# Mutating a minibinder against phosphohistidine phosphatase

The target is phosphohistidine phosphatase from Entotheonella.

Target sequence: MELFLMRHGIAAKPQFYDSDRQRPLTDQGAQQHDRVIRILAPLIEPLDHLLTSPYTRARQTAEITAAALSCANPVEETDCLADDCSVDTVLHLLQQYPPSAHVLCVGHEPHMSHLSAVFLDGKGRSVISFQPGSVVSLAFRGHPQAGQGALRFFLQPAEVLLLAGQ

Starting binder sequence: MSEELEKMNAEELIEEIVKRFEEFLEEMRRKGKNPGKYASQFMLPILMKLLIEKAQRGELTIEQFFEIVRRMSELL

Here is the predicted structure of the unmutated complex.
């Protein structure tokens, strides 16, 4: 499986929203994500499945991604990508997809860092920290398993913009 | 290691990185070690930092960066 783990883009400040789940991307955050994902397209597409946390900021990030990339299936929401979901729950979710699939997951910190750490070293000792809109690419021979991920790349939005001369 | 790579032009850099990556993966396989795990811990972070820094200086294009990433991924 080719697995991409992405943190949602830059979100509105928490003090302006009574429900954290409904807190959206800023306009600038949405525009930055659209620019970044269009630059990254050659490293990511084609996608088979695009999965997202149901939180507004994550779903918005996923919808911008789906509009910019070739994806075979509509965006799918899952509570498994919300905060505090266990690694085992995410592993069971990913087993529902073909082992050869290209799957992108939009989620939150610290969950994306924790998943990345478990997939890379099995012990959760990785130092990968996601800025809003960061993406990691992990390759697996079959379905994802702890300690069996091969890092292909990890890119933050600032690095992507620098690579493109922006 | 990284001093030699810092001095190479983009065409030399692409071929040398892919060659060193392939040799590293083959050595890990011969030792019965997971090649992707060891590359992720010991090689890729240093290489990615080097490639991004070269691109910032205009010494590597984004297309050349994508070519290196794609070719290394094909070896995994």
């Amino acid at each position: 499986m080719e697995l991409f783990l992405m943190r949602h883009g830059i979100a509105a400040k928490p003090q302006f929203y009574d429900s954290d789940r409904q807190r959206p991307l800023t306009d600038q955050g949405a525009q930055q994500h659209d620019r970044v994902i269009r630059i990254l397209a050659p490293l990511i597409e084609p996608l088979d499945h695009l999965l997202t946390s149901p939180y507004t900021r994550a779903r918005q990030t996923a919808e911008i991604t789906a509009a910019a990339l070739s994806c075979a299936n509509p965006v799918e929401e899952t509570d498994c990508l919300a905060d505090d979901c266990s690694v085992d729950t995410v592993l069971h979710l990913l087993q529902q997809y073909p082992p050869s699939a290209h799957v992108l997951c939009v989620g939150h910190e610290p969950h994306m860092s924790h998943l990345s750490a478990v997939f890379l070293d099995g012990k959760g000792r990785s130092v990968i920290s996601f800025q809003p809109g960061s993406v990691v690419s992990l390759a697996f021979r079959g379905h994802p398993q702890a300690g069996q991920g091969a890092l292909r790349f990890f890119l933050q939005p600032a690095e992507v913009l620098l690579l493109a001369g922006q | 290691m990284s001093e030699e790579l810092e001095k190479m032009n983009a065409e030399e850099l692409i071929e040398e990185i892919v060659k060193r990556f392939e040799e590293f993966l083959e050595e890990m396989r011969r030792k019965g070690k997971n090649p992707g795990k060891y590359a992720s811990q010991f090689m890729l972070p240093i290489l990615m930092k080097l490639l991004i820094e070269k691109a910032q200086r205009g010494e590597l294009t984004i297309e050349q960066f994508f070519e290196i990433v794609r070719r290394m991924s094909e070896l995994l």

Nothing here is measured in a lab: the structures and the effects of all mutations are computer predictions.

## Helix 3 and its neighbours

Would the binder's S40->A mutant outcompete the starting sequence for the target?

No, it is predicted to lose. S40, on helix 3, rests against target L151 and hydrogen bonds to its backbone. Alanine has no hydroxyl to make that bond and only grazes target I128 and L151. Binder K37 gains a salt bridge to target D121, but binder L44, Q56 and I62 each lose a packing contact, and the losses seem to outweigh the gains. The starting binder remains the parent sequence.

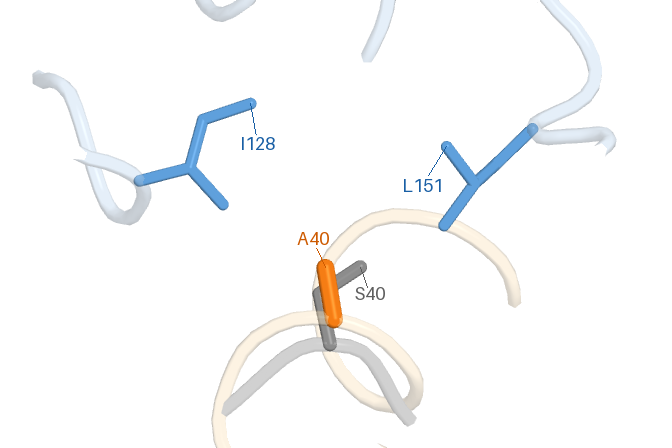
S40->A beside target I128 and L151, with the old binder laid onto the new pose, the old side chain in gray, the new one in orange and target residues in blue. Here and below, any dashes link polar atoms that lie close in one sampled model; a bond that most other predictions lack is treated as absent in the text.

What happens to binding in the I52->T mutant?

It likely drops sharply. I52, on helix 3, packs against target E159, whereas the mutant cannot be placed reliably on the target. Threonine is smaller and more polar, which suggests that this site needs isoleucine's nonpolar bulk. I52 stays.

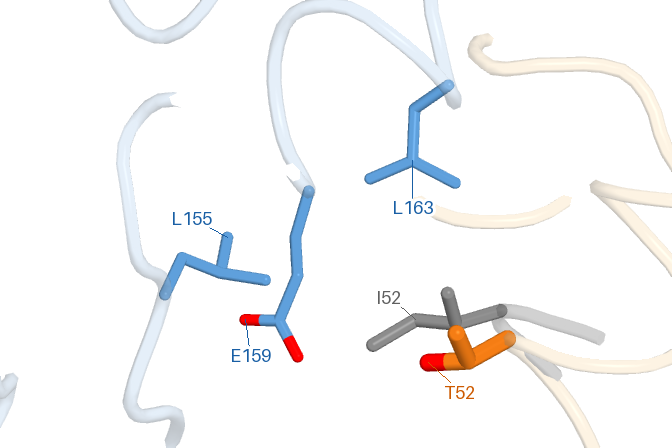
I52->T laid onto the earlier pose, with target L155, E159 and L163.

Could you say whether K37->I together with E74->A is a favourable change for binding?

It is predicted to be unfavourable. K37, on helix 3, only brushes target L120, D121 and G147, while isoleucine settles against L120 and D121. Binder position 74, on helix 4, has no lasting contact before or after. Binder S40 loses its hydrogen bond to target L151, a possible cause that cannot be assigned to either mutation. Neither is kept.

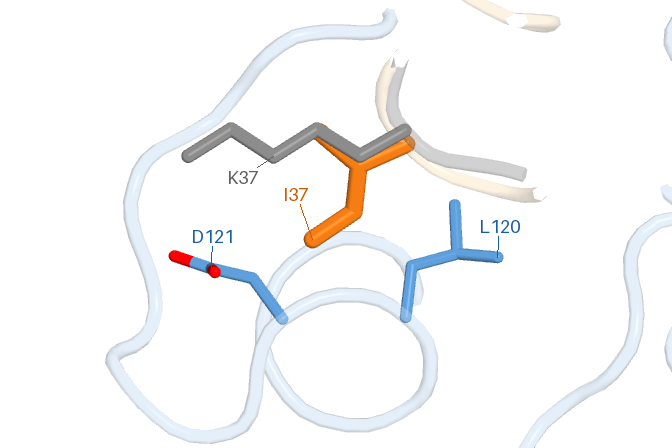
K37->I beside target L120 and D121, with the old binder laid onto the new pose.

How would you rate K37->I plus S40->A for affinity: positive, negative or null?

Null, most likely. The binder shifts, with I37 lying against target L120, D121 and V127, and A40 meeting target I128 in place of serine's bond to L151. Since S40->A alone does worse, isoleucine appears to offset its cost. The parent sequence is unchanged.

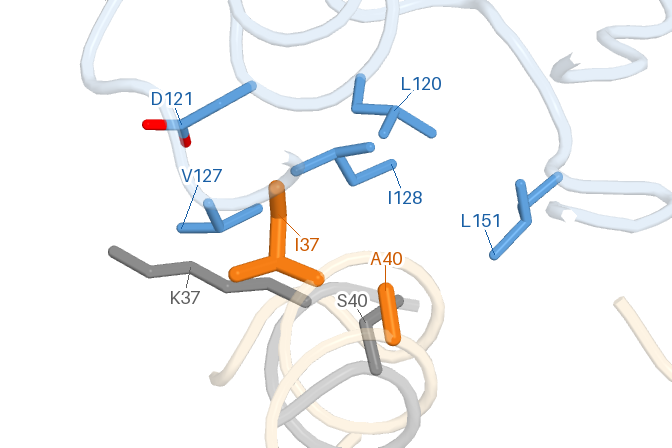
K37->I and S40->A among target L120, D121, V127, I128 and L151, with the old binder laid onto the new pose.

True or false: S40->A with M72->Q would boost the binder's affinity?

True, predicted affinity goes up. A40 gives up the hydrogen bond but still packs against target L151. Binder N34 gains a bond to the backbone of target G147, and binder K37 and I52 gain packing with target D121 and L162, respectively. Comparison with S40->A alone points to M72->Q as the helpful partner. Yet this helix 4 position makes no stable target contact in either form, so the reason is unclear. Both mutations enter the parent sequence.

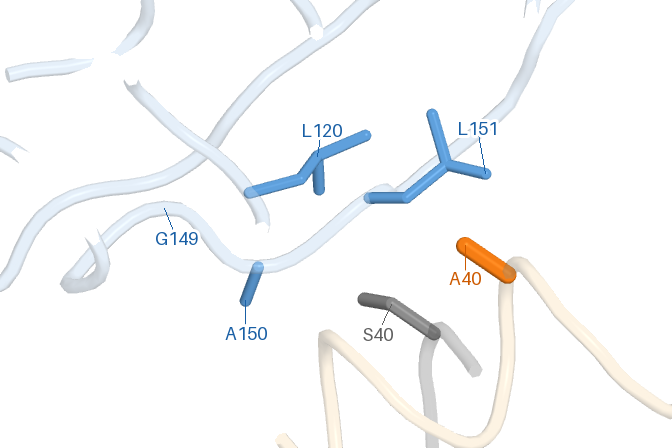
S40->A with target L120, G149, A150 and L151.

If the parent sequence acquires F21->Y, which direction would binding move?

Upward, most likely. F21, on helix 2, has no regular contact with the target, while tyrosine, longer by a hydroxyl, just reaches target L151. So light a touch hardly explains the gain. Y21 is carried forward.

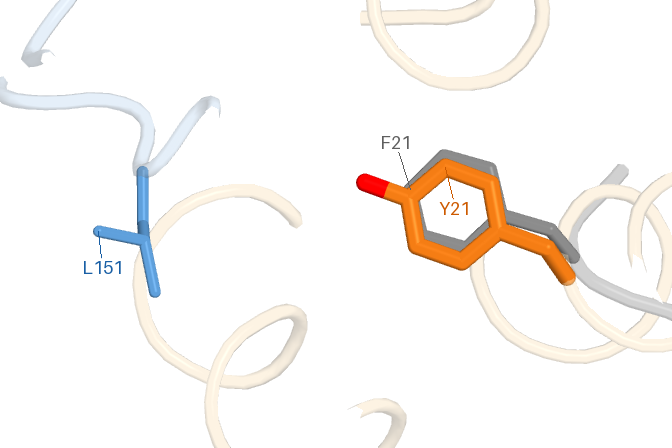
F21->Y with target L151.

Would a K37->I mutant of this parent sequence outcompete it for the target?

Yes, it is predicted to. In this parent sequence, K37 packs against target L120 and D121 and forms a salt bridge with D121. Isoleucine keeps the packing without the charge pair. Binder N34 also gains a bond to the backbone of target L120, and binder M48 meets target L155. A compact nonpolar side chain may seat this end of helix 3 better than flexible lysine, at least alongside A40. I37 is kept.

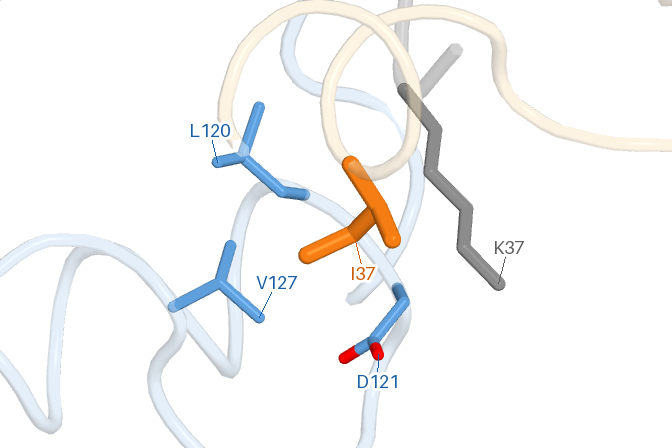
K37->I with target L120, D121 and V127.

## The loop before helix 3 and the helical faces

What happens to binding in the N34->F mutant?

It likely goes down. N34, in the loop before helix 3, hydrogen bonds to the backbone of target L120 and G147. Phenylalanine instead lies against target Q148, G149 and A150. Binder I37 picks up a backbone bond to target L120, but binder M48 and L76 each lose a contact. The ring seems a poor trade for a small polar side chain, and N34 stays.

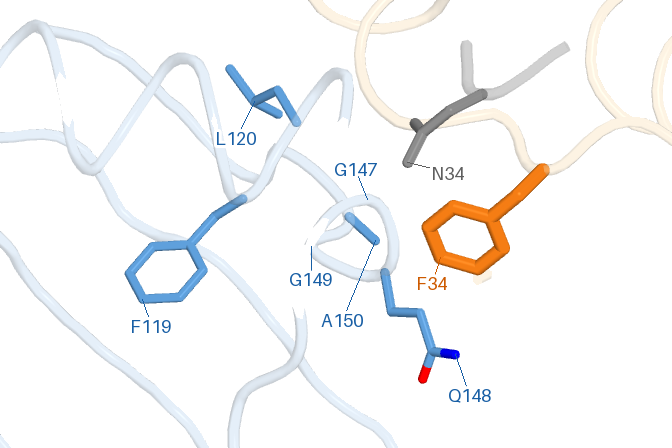
N34->F with target L120, G147, Q148, G149 and A150.

Is Q56->L together with S73->Q a favourable change for binding?

No, it is predicted to be strongly unfavourable. In the parent sequence, Q56 on helix 3 skims target L162, and S73 on helix 4 sits against target R152. The mutant has no dependable bound arrangement. Glutamine might crowd a spot that fits serine, but either mutation could be responsible. Both are dropped.

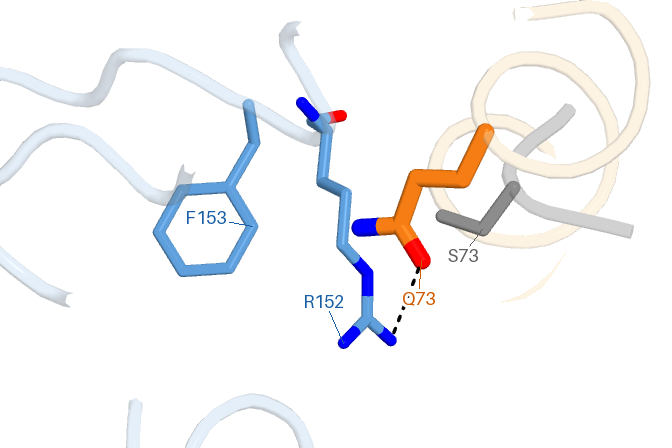
S73->Q with target R152 and F153.

Would you rate Y21->I plus I37->F as positive, negative or null for affinity?

Negative, most likely. Binder position 21 loses its light touch on target L151. F37 retains isoleucine's contact with target D121 but leaves L120 for R125 and V127. New bonds from binder Q72 to the backbone of target L151 and R152 do not rescue the mutant. Losing L120 may matter, though the two mutations cannot be separated here. The parent sequence stands.

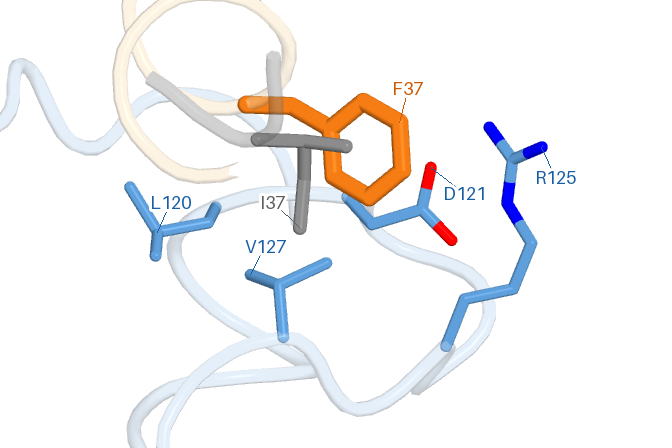
I37->F with target L120, D121, R125 and V127.

True or false: Y21->Q with F66->N would boost affinity for the target?

False; predicted affinity falls steeply. Binder Y21 grazes target L151, and F66 on helix 4 covers target P42 and L43. With both replaced, no convincing complex emerges. Small, polar asparagine is probably a poor cover for that nonpolar patch, although Y21->Q may contribute too. Neither is kept.

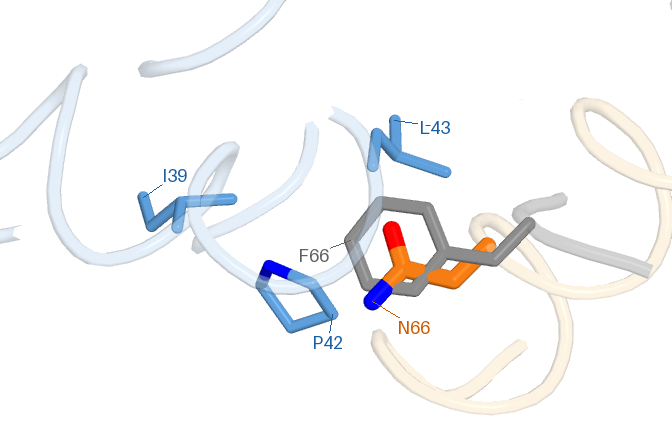
F66->N with target I39, P42 and L43.

Suppose the parent sequence acquires A55->R: which way would binding move?

Downward, most likely. A55, on helix 3, packs against target L163. Arginine keeps that contact and adds a hydrogen bond to the same residue's backbone, but binder I62 loses its contact with target I39. The long, charged side chain may disturb nearby packing by more than its bond repays. A55 stays.

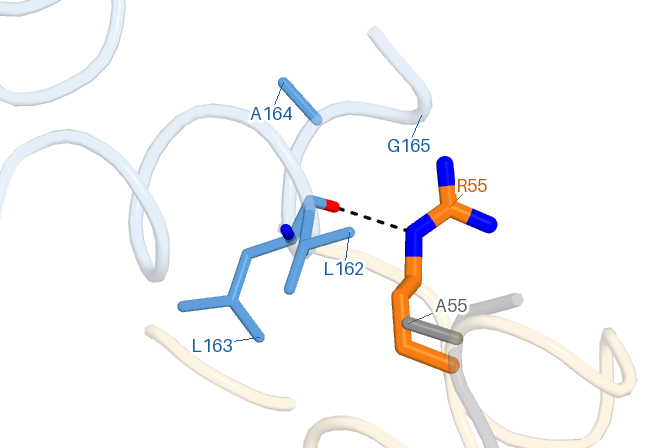
A55->R with target L162, L163, A164 and G165.

Would the F65->L mutant outcompete the parent sequence?

No, it is predicted to lose by a wide margin. F65, on helix 4, lies against target L155 and L163, and the mutant's position on the target is uncertain. Leucine is also hydrophobic, so the ring's size and shape probably matter. F65 is retained.

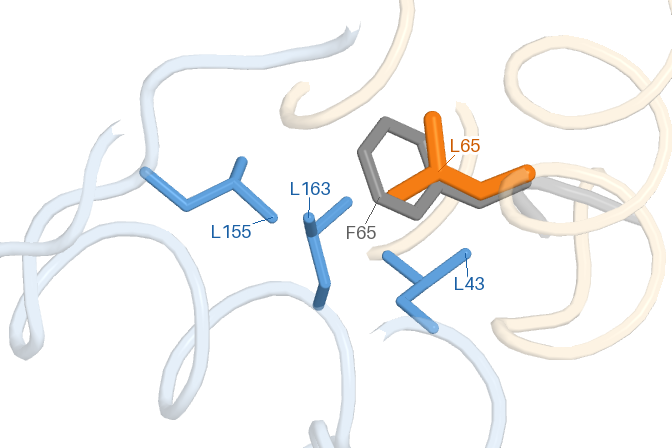
F65->L with target L43, L155 and L163.

## The surface around target L120 and V127

What happens to binding in the I37->L mutant?

It likely weakens. Binder I37 contacts target L120 and D121, whereas leucine contacts D121 and V127. The two side chains are equal in size, but isoleucine branches closer to the backbone, which may help it meet L120. Phenylalanine loses that same contact. I37 stays.

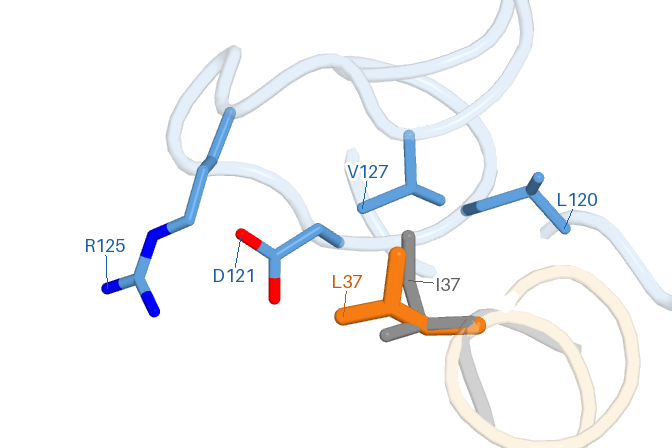
I37->L with target L120, D121, R125 and V127.

Could you say whether N34->H is a favourable change for binding?

It is expected to be unfavourable. Histidine preserves the binder loop's bonds to the backbone of target L120 and G147 and adds packing against L120, so local contacts do not explain the decline. Farther away, binder L76 loses its contact with target R152, as it does with N34->F. The mutation is dropped.

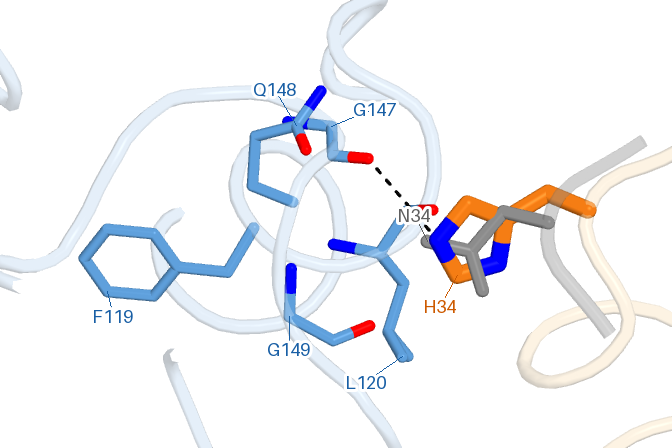
N34->H with target F119, L120, G147, Q148 and G149.

How would you rate N34->S plus Q41->K for affinity: positive, negative or null?

Positive, most likely. Serine keeps the loop's bond to the backbone of target L120 and gives up the one to G147. On helix 3, Q41 rests against target V127, while lysine makes no lasting contact. These losses do not explain a gain. A smaller polar residue may suit the loop, but neither mutation is tested alone. Both join the parent sequence.

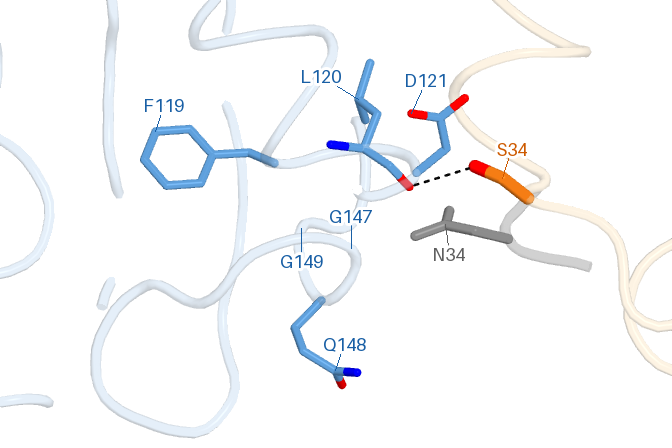
N34->S with target F119, L120, D121, G147, Q148 and G149.

## The whole interface

The best design carries F21->Y, N34->S, K37->I, S40->A, Q41->K and M72->Q. It is predicted to bind far better than the starting binder, with a confidently modelled interface.

Final binder sequence: MSEELEKMNAEELIEEIVKRYEEFLEEMRRKGKSPGIYAAKFMLPILMKLLIEKAQRGELTIEQFFEIVRRQSELL

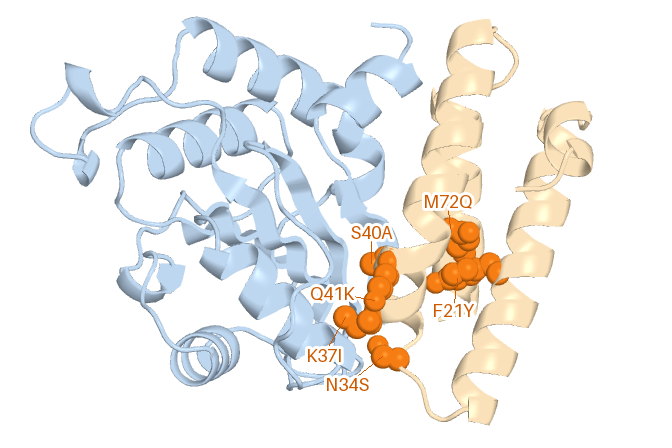
The final complex, with the target in pale blue, the binder in pale orange and side chains that differ from the start as orange spheres.

The predictions favour a broad nonpolar face on binder helices 3 and 4. Binder M48, I52, A55, I62 and F65 together cover target L155, E159, L162 and L163, while binder I62, F66 and V69 cover target I39, P42 and L43. The preferred side chains are isoleucine at 52, a small residue at 55, and an aromatic ring at 65 and probably 66. Binder S73 hydrogen bonds to target R152, with binder L76 packed alongside.

Near target L120, the predictions favour a small hydrogen-bonding residue at binder position 34 and isoleucine at 37, accompanied by alanine at 40. That alanine succeeds only in combination. Binder Y21 and Q72 appear to help despite little direct contact, while the contribution of K41 is unresolved.

The predictions argue against rings at binder position 34, leucine at 37, threonine at 52, arginine at 55 and leucine at 65. Paired mutations also cast doubt on phenylalanine at 37, asparagine at 66 and glutamine at 73. On this target, an added hydrogen bond or contact is seldom predicted to be worth disturbing the hydrophobic fit.